A lysine on the exposed face of a helix, one turn past a pair of aspartates, gave this site its character: positive and negative charge side by side, with loops close at hand. The target was an Lsr2 family protein from Microbacteriaceae, and the binder was an antibody Fv.

Target sequence: MARKVVTTLVDDIDGTQIEEGQGETVPFALDGVNYEIDLSDDNAAKLRTALEDYVDKGRRVGRATTGKGAPRRSAGSAPKQDLSAAREWLREHGHKVSERGRISADLLEEYRAATS

Starting design: VH: DVQLQESGPSLVKPSQTLSLTCSVTGDSVTSQLWSWIRKFPGNRLEYMGYVRNDGSTYYNPSLKSRISITRDTSKNQYYLDLNSVTTEDTATYYCANGNLQYWGQGTLVTVSA VL: DIVLTQSPATLSVTPGNSVSLSCRASQSVYTALHWYQQKSHESPRLLIKAASTLLSGIPSRFSGSGSGTDFTLSINSVETEDFGMYFCQQGASHLETFGGGTKLEIK

The predicted pose of the binder on its target:
């Protein structure tokens, strides 16, 4: 007896069902956060079209660069979920932090050292 | 099987609002993106706009001030309203699903005095 | 607006011969280019999606190729039921657009 699992992909933007062998999962990043999104062929093209000017004008980065252009570390731009968790943890551990806005690098280092 | 059927008037006077209904069977109007397309005399097709599964809409910029696309989930229908029509809006109007695989039969709407 | 230019405007062919229809986009549409057939008094019928994927129920004599800006619909051994209008359509922008069409007619 053989078992067959049929997975039906759904476009994450509009709920369109994606037929087997069609569509794609597109990785992208923004502000140091990596995402994946399941898209129909049309919506994958729409994403690329929307970003076309930025890709055309942007500098392609394939490897870490030396000198002034290289990211010093990933401490400057945390994911939204990480910042919410960081604020909650810092408040629970006796720190005063704002409800919104930036968290100091010293406090973020404390959070990350305690949760790694 | 998804099936779509346009309904509405075949004749509309200039300056009035053209209102069409698309009845959907075989799928929920909230399950995917739904479109309106029209075909002018001379075989030119124009994409008019859509309503998404979350209720958000997109309208062709050339129609933006005149077009509205809405839906009624209890009737499983979605609608086209085109305000201030002129004779240049005379066309066959189609409803279709998001990937334009399933189309209605089309309804000819003539705009004349 | 992404402009799709179809050529030729009219293509006369004897049944049994093969033809190719061209669609060119004013900017890249990647593979989001689709082909439709429309016969008189009928709704458009999707033949090829995403440049090259043949829809279920469409005869295998139809095929599509291309990516980016240059696309081709091919019909091998045209049959009498194939005569009619053919349109390309792009889905690479929210304002989806259609080509002006190619009329395939009997020679």
């Amino acid at each position: 007896m053989a078992r067959k699992v049929v997975t039906t992909l759904v476009d994450d933007i509009d709920g369109t069902q994606i037929e087997e062998g069609q569509g794609e999962t597109v990785p992208f990043a923004l502000d140091g956060v990596n995402y994946e999104i399941d898209l129909s062929d049309d919506n994958a093209a729409k994403l690329r079209t929307a970003l076309e000017d930025y890709v055309d004008k942007g500098r392609r980065v394939g490897r870490a660069t030396t000198g002034k252009g290289a990211p010093r570390r990933s401490a400057g731009s945390a994911p939204k979920q990480d910042l919410s968790a960081a604020r909650e943890w810092l408040r629970e551990h006796g720190h005063k932090v704002s409800e919104r806005g930036r968290i100091s690098a010293d406090l973020l280092e404390e959070y990350r050292a305690a949760t790694s | 099987d998804v099936q779509l059927q346009e309904s509405g008037p075949s004749l509309v006077k200039p300056s009035q609002t053209l209102s069409l209904t698309c009845s959907v069977t075989g799928d929920s109007v909230t399950s995917q993106l739904w479109s309106w397309i029209r075909k002018f005399p001379g075989n030119r097709l124009e994409y008019m706009g859509y309503v998404r599964n979350d209720g958000s809409t997109y309208y062709n910029p050339s129609l933006k001030s005149r077009i509205s696309i809405t839906r009624d989930t209890s009737k499983n229908q979605y609608y086209l309203d085109l305000n201030s029509v002129t004779t240049e809006d005379t066309a066959t109007y189609y409803c279709a699903n998001g990937n334009l695989q399933y189309w209605g039969q089309g309804t000819l709407v003539t705009v004349s005095a | 607006d992404i402009v799709l230019t179809q050529s030729p405007a009219t293509l006369s062919v004897t049944p049994g011969n093969s033809v190719s229809l061209s669609c060119r986009a004013s900017q890249s549409v990647y593979t989001a280019l689709h082909w439709y057939q429309q016969k008189s008094h009928e709704s458009p019928r999707l033949l090829i999606k995403a440049a090259s994927t043949l829809l279920s129920g469409i005869p295998s004599r139809f095929s599509g190729s291309g990516s980016g800006t240059d696309f081709t619909l091919s019909i091998n051994s045209v049959e009498t039921e194939d005569f009619g209008m053919y349109f390309c359509q792009q889905g690479a922008s929210h304002l989806e657009t259609f080509g002006g069409g190619t009329k395939l007619e009997i020679k």

All structures and binding effects described here were computed, and none was measured. Heavy-chain residues carry the prefix H:, light-chain residues L:, and target residues no prefix. Numbering runs sequentially along each chain and follows no antibody scheme.

That lysine was K46. In the starting design it formed a salt bridge with L:E96 and a hydrogen bond with the backbone of L:G91. On the same helix, D42 was hydrogen bonded to L:H34, while A45 and R48 lay against L:Y30. The heavy chain reached a loop at D14. Each variant was built on the best design so far and compared with it.

The first variant combined H:Q32R, H:N53Y and L:E96Y, and it came out behind in the prediction. H:Q32 in CDR-H1 had only grazed D14, but H:N53 in CDR-H2 had bonded to its backbone, and L:E96 in CDR-L3 had paired with K46. The variant could not be placed reliably on the target, so its new contacts were unknown. Giving up the salt bridge was a plausible cost, though the changes could not be separated.

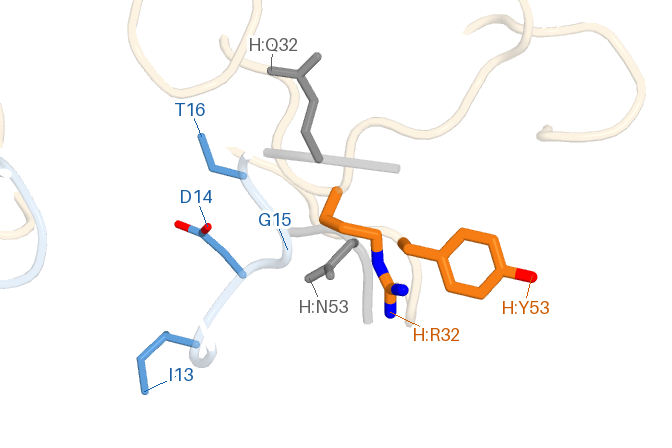
H:N53Y and H:Q32R overlaid on the earlier pose near I13 to T16, with old side chains in gray, new ones in orange and target residues in blue. Dashes in these pictures mark polar contacts in a single prediction; the text goes by what most predictions agree on, which may be fewer bonds.

With L:A50S, in CDR-L2, predicted affinity rose. The alanine had simply rested against D41, whereas serine kept that contact and added a hydrogen bond. A hydroxyl gives a carboxylate a partner at little cost in space, which probably explained the gain. Elsewhere, H:L33 settled against D14 and the L:A92 backbone lost its bond to T49. The serine was carried forward.

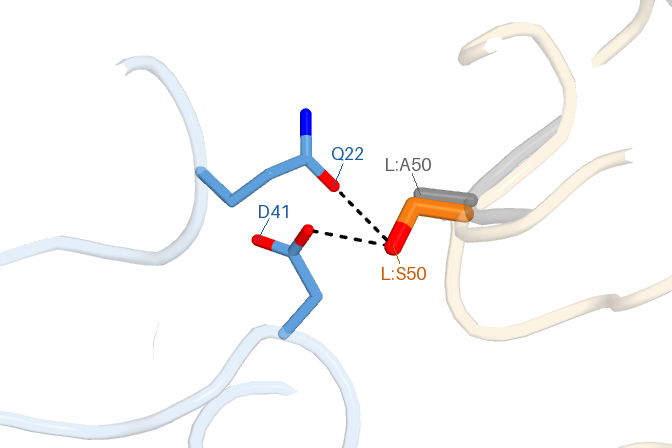
L:A50S with target residues Q22 and D41.

Making H:N99S, L:A32D and L:S93D together sent predicted affinity down sharply. H:N99 in CDR-H3 had been at the fringe of T16, and L:S93 in CDR-L3 at the fringe of K46, while L:A32 in CDR-L1 had sat directly against D42. No dependable pose emerged. An aspartate at L:32 would face another carboxylate at close range, making it the likeliest suspect of the three.

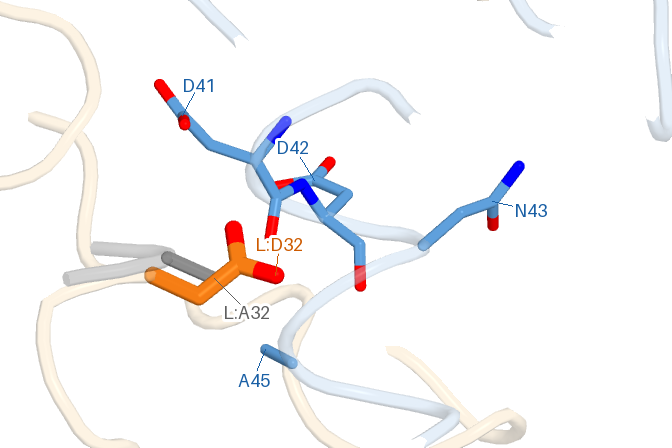
L:A32D overlaid on the earlier pose near D41, D42, N43 and A45.

H:L33T, in CDR-H1, was predicted to be helpful and was kept. Leucine had pressed against D14, while the shorter threonine hardly reached it, and the bond from the L:A92 backbone to T49 returned. Less contact can be an improvement: taking a greasy side chain away from a charged one may have left the aspartate better solvated, or let the Fv sit more comfortably.

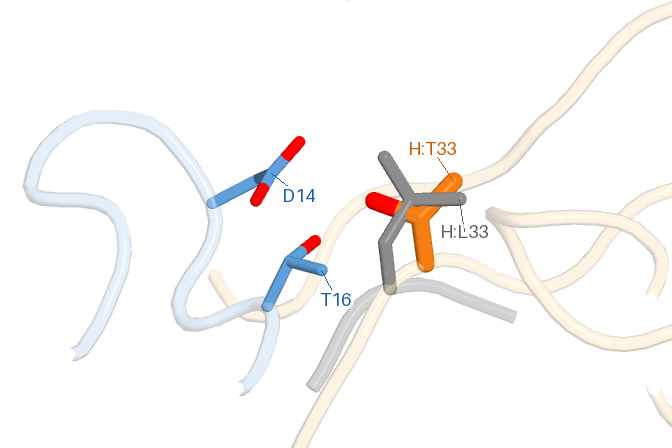
L:L33T's heavy-chain site, H:L33T, with D14 and T16.

L:H94L, in CDR-L3, came out ahead in the prediction and joined the best design so far. Both histidine and leucine lay against K46, so the contacts alone did not explain the difference. A lysine has a long hydrocarbon stem beneath its charged tip, and leucine may have been the better partner for that stem.

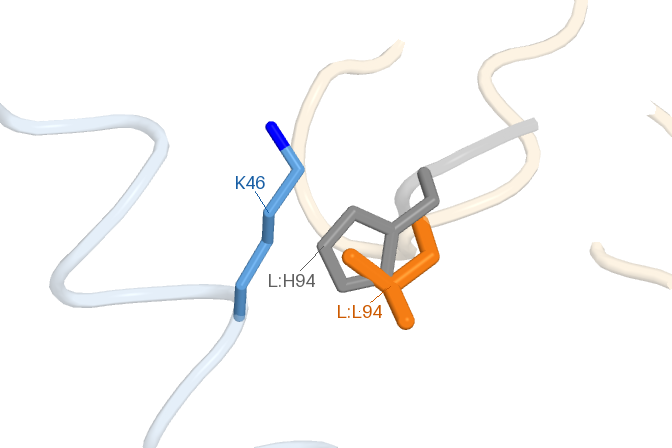
L:H94L beside K46.

When L:Y30H, L:G91R and L:L94I were combined, predicted affinity fell. In CDR-L1, histidine still covered A45 and R48 as tyrosine had. The arginine in CDR-L3 formed a salt bridge with D42, but it brought positive charge close to K46, and the glycine's backbone bond to that lysine was gone. Isoleucine made only glancing contact with K46, and H:N53 and L:T53 eased away from D14 and Q22. The new salt bridge apparently could not make up for the rest.

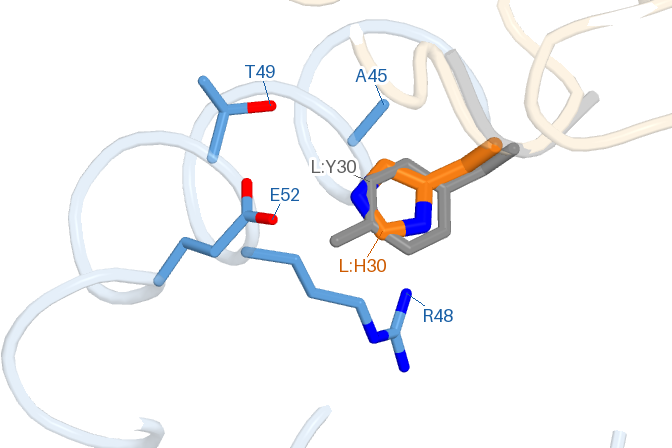
L:Y30H with A45, R48, T49 and E52.

The variant carrying L:Q27I, L:V29E and L:G91D came out far behind in the prediction. The two CDR-L1 positions had been peripheral, L:Q27 near T49 and E52 and L:V29 near A45, whereas L:G91 had bonded to K46. The new binding mode was too uncertain to read. With D42 and K46 both nearby, either charge at L:91 would meet a like charge, although neither arginine nor aspartate was tested alone.

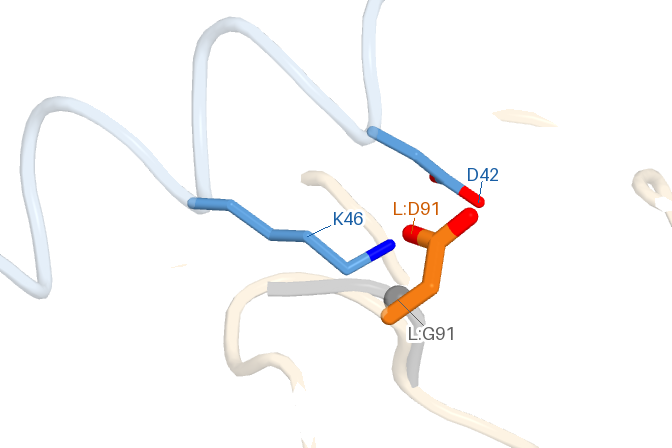
L:G91D overlaid on the earlier pose near D42 and K46.

L:Q27R on its own left predicted affinity about where it was. Glutamine had only skimmed T49 and E52, and arginine reached E52 to form a salt bridge, while L:T53 lost its contact with Q22. Ion pairs at the edge of an interface often earn little, because water already satisfies both partners. The change was not adopted.

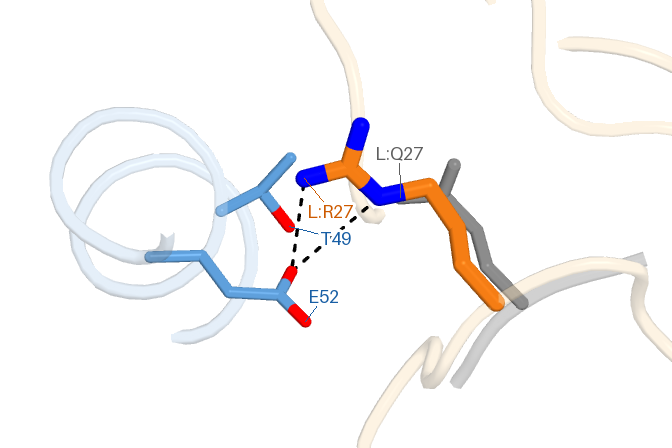
L:Q27R with T49 and E52.

Together, L:Y30L, L:S93T and L:L94I were predicted to be harmful. Leucine took over the tyrosine's contacts with A45 and R48, and threonine brushed T49 as well as K46. Isoleucine again fell short of the snug contact that L:L94 had made with K46. A salt bridge between L:K49 and E19 disappeared, as did the contact of L:T53 with Q22. Both variants that replaced L:Y30 also carried L:L94I, so the fault could have lain at either position or both.

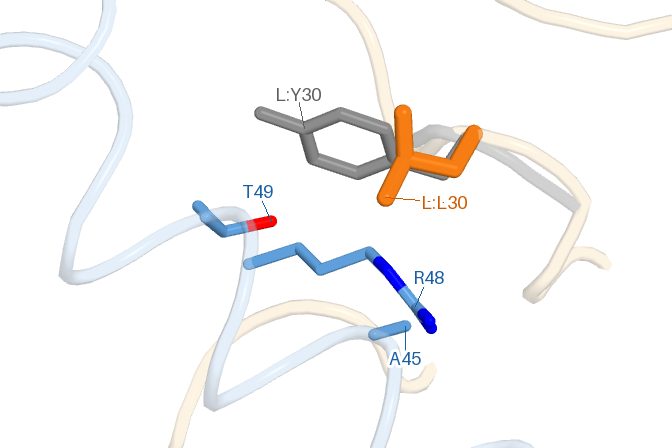
L:Y30L with A45, R48 and T49, the old binder overlaid on the new pose.

The single change L:A92E, in CDR-L3, made predicted affinity fall steeply. Alanine had sat close to the helix, bonding to T49 through its backbone, and with glutamate there was no convincing pose. K46 and R48 might seem to invite an acid, but a backbone held this near the target probably left little room for a long, charged side chain.

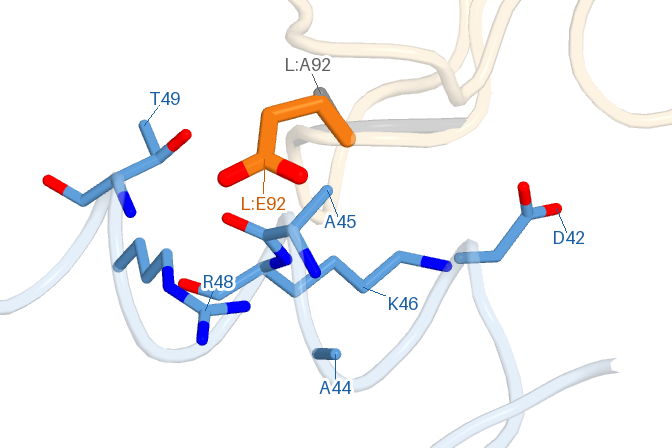
L:A92E overlaid on the earlier pose near D42, A45, K46, R48 and T49.

H:Q32R, L:S50A and L:L94H as a set finished well behind in the prediction. The complex could not be modelled with any assurance. Two of the changes undid earlier gains, removing the hydroxyl that bonded to D41 and the leucine that lay against K46, which offered a ready explanation. What arginine did near D14 remained unresolved.

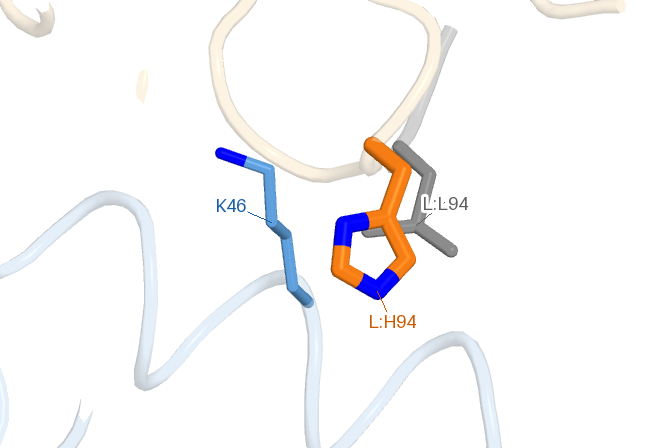
L:L94H overlaid on the earlier pose beside K46.

The combination of L:S50T, L:A92E and L:S93D was predicted to be very harmful. The old residues had bonded to D41, bonded to T49 and lightly touched K46, respectively, and the new ones had no trustworthy placement. Since L:A92E had caused a large drop by itself, this variant said little about threonine at L:50 or aspartate at L:93.

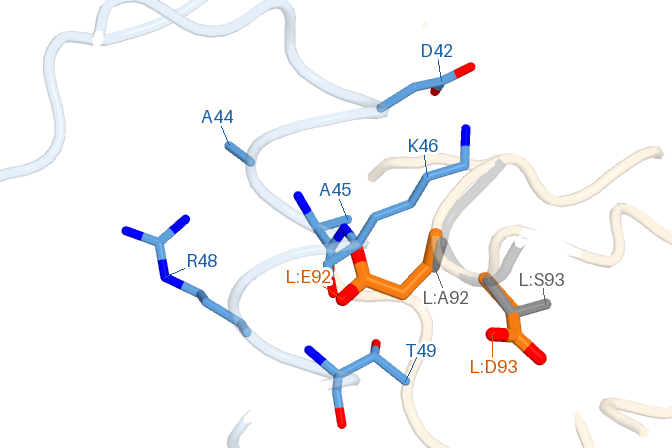
L:A92E and L:S93D overlaid on the earlier pose near D42, A45, K46, R48 and T49.

L:S93A was predicted to be harmless, though no better than the best design so far. Alanine, like serine, made only passing contact with K46, and L:T53 slipped off Q22. The hydroxyl at L:93 seemed to contribute little, in contrast to the one at L:50. The serine stayed.

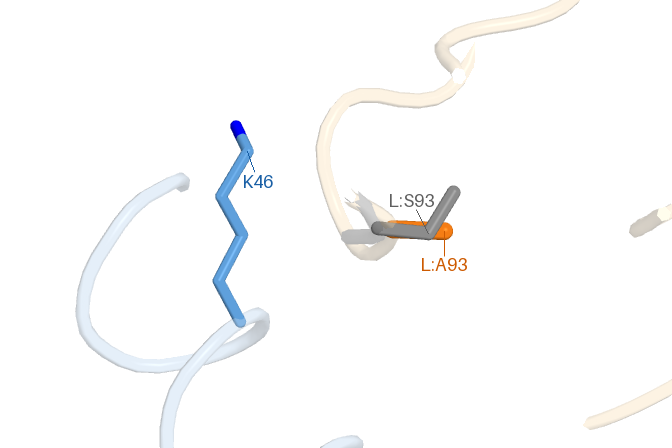
L:S93A beside K46.

With L:A92W, the design dropped far behind in the prediction. In place of an alanine whose backbone bonded to T49, it had a large ring and no well-defined pose. Glutamate and tryptophan have little in common beyond being much bigger than alanine, so their shared result pointed to size as the constraint at L:92.

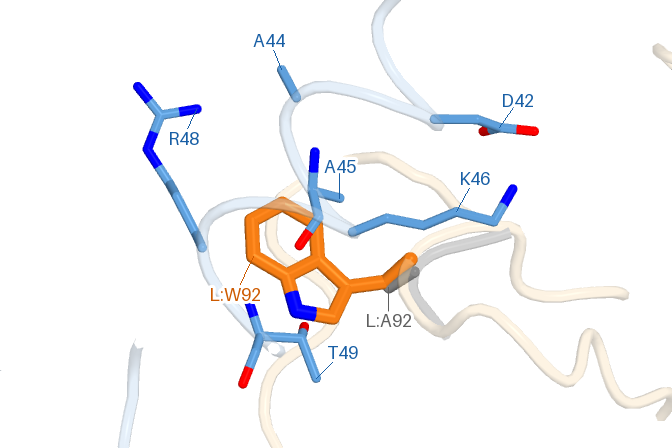
L:A92W overlaid on the earlier pose near D42, A45, K46, R48 and T49.

L:S50E lowered predicted affinity. Glutamate still lay against D41, but it gave up the serine's hydrogen bond and put negative charge beside both D41 and D42. L:T53 and L:L94 also lost their packing against Q22 and K46. The order of serine, then alanine, with glutamate also below serine, suggested that this acidic patch favored a small hydrogen bond donor.

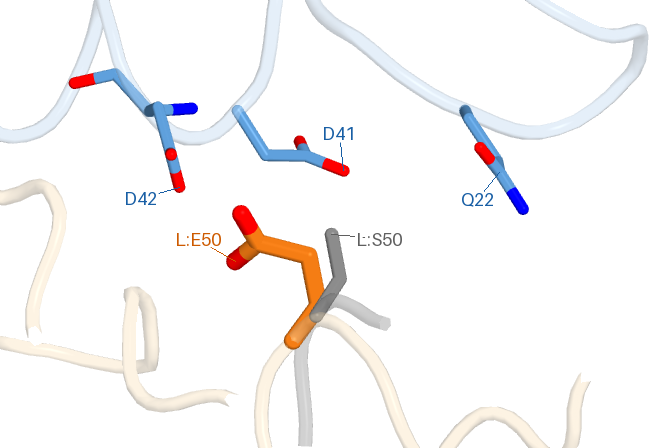
L:S50E with Q22, D41 and D42.

For H:Q32F, H:N53G and L:T53N together, predicted affinity rose, and all three were carried forward. Where glutamine had scarcely met D14, phenylalanine lay across G15 and T16, and its backbone bonded to the backbone of D14. H:T33 gained a hydrogen bond to D14 as well. Glycine surrendered the hold that H:N53 had on that residue, so the grip on the loop passed from CDR-H2 to CDR-H1. In CDR-L2, asparagine stayed against Q22 but lacked a hydrogen bond that threonine had made in this comparison. Glycine in a target loop leaves flat backbone exposed, a good surface for an aromatic ring, but no one change could be credited.

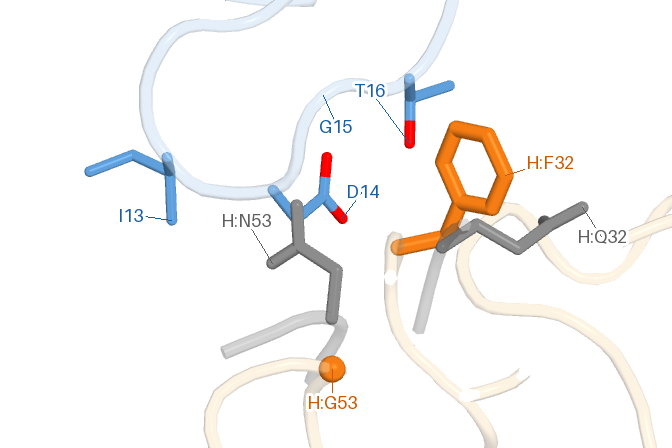
H:Q32F and H:N53G with I13, D14, G15 and T16.

Introducing H:T33H, L:T31H and L:S50R brought a large fall in predicted affinity. H:T33 and L:S50 had been bonded to D14 and D41, and L:T31 in CDR-L1 had been at the edge of D41. The variant found no clear placement. Arginine and histidine can pair with acids, but here they may have been too bulky for places that small hydroxyl side chains had filled.

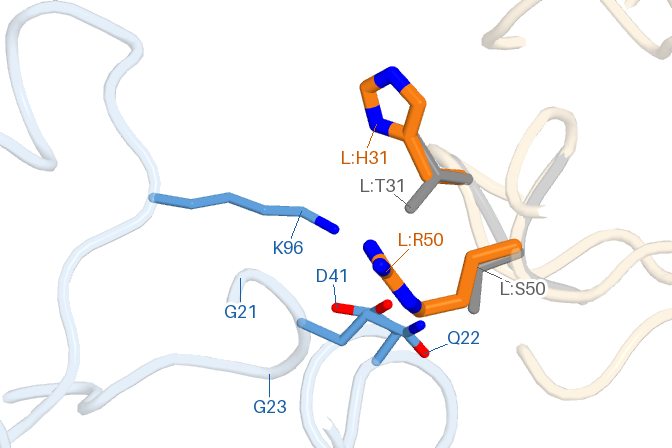
L:S50R and L:T31H overlaid on the earlier pose near G21, Q22, G23, D41 and K96.

L:Q27R, now on the updated design, was neutral in the prediction. Arginine again traded the glutamine's faint contacts with T49 and E52 for a salt bridge to E52, this time with no loss elsewhere. That strengthened the inference that this peripheral ion pair was worth little, and glutamine was retained.

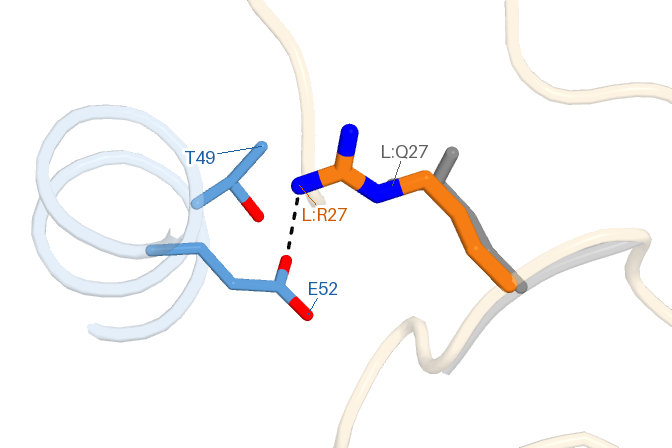
L:Q27R near T49 and E52.

The best design overall carried H:Q32F, H:L33T, H:N53G, L:A50S, L:T53N and L:H94L. It came out far ahead of the start in the prediction, and its modelled interface was moderately confident.

Final design: VH: DVQLQESGPSLVKPSQTLSLTCSVTGDSVTSFTWSWIRKFPGNRLEYMGYVRGDGSTYYNPSLKSRISITRDTSKNQYYLDLNSVTTEDTATYYCANGNLQYWGQGTLVTVSA VL: DIVLTQSPATLSVTPGNSVSLSCRASQSVYTALHWYQQKSHESPRLLIKSASNLLSGIPSRFSGSGSGTDFTLSINSVETEDFGMYFCQQGASLLETFGGGTKLEIK

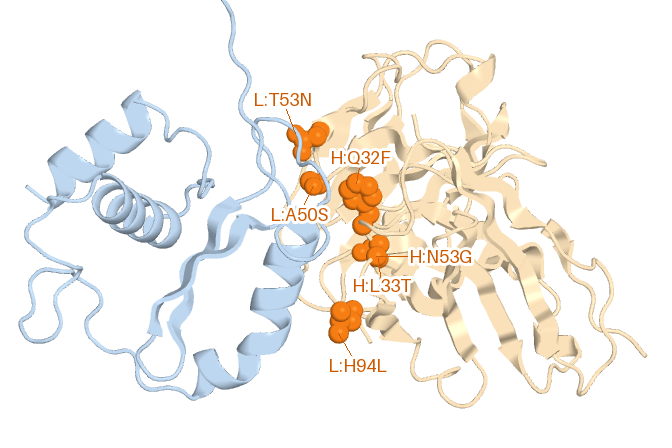
The whole final complex, with the target in pale blue, the binder in pale orange and the side chains that differ from the start as orange spheres.

On this target, the predictions favored a close fit of mostly small side chains along the helix. The acidic pair was best met by hydrogen bonding, with L:S50 at D41 and L:H34 at D42, and with compact L:A32 alongside. K46 was held at once by the charge of L:E96, the backbone of L:G91 and the nonpolar side chain of L:L94. L:A92 apparently needed to stay small, with its backbone at T49, while L:Y30 covered A45 and R48. At the D14 to T16 loop, the favored arrangement was aromatic H:F32 beside small, polar H:T33, obtained in the company of H:G53 and of L:N53 at Q22.

The predictions argued against an acid at L:50 and against large side chains at L:92. Less directly, since the evidence came from combined changes, they discouraged an acid at L:32, either charge at L:91, isoleucine at L:94 and bulky replacements for the hydroxyl side chains facing D14 and D41. A salt bridge to E52 brought no predicted gain, and the better designs came from refining the fit around D41, K46 and the D14 loop.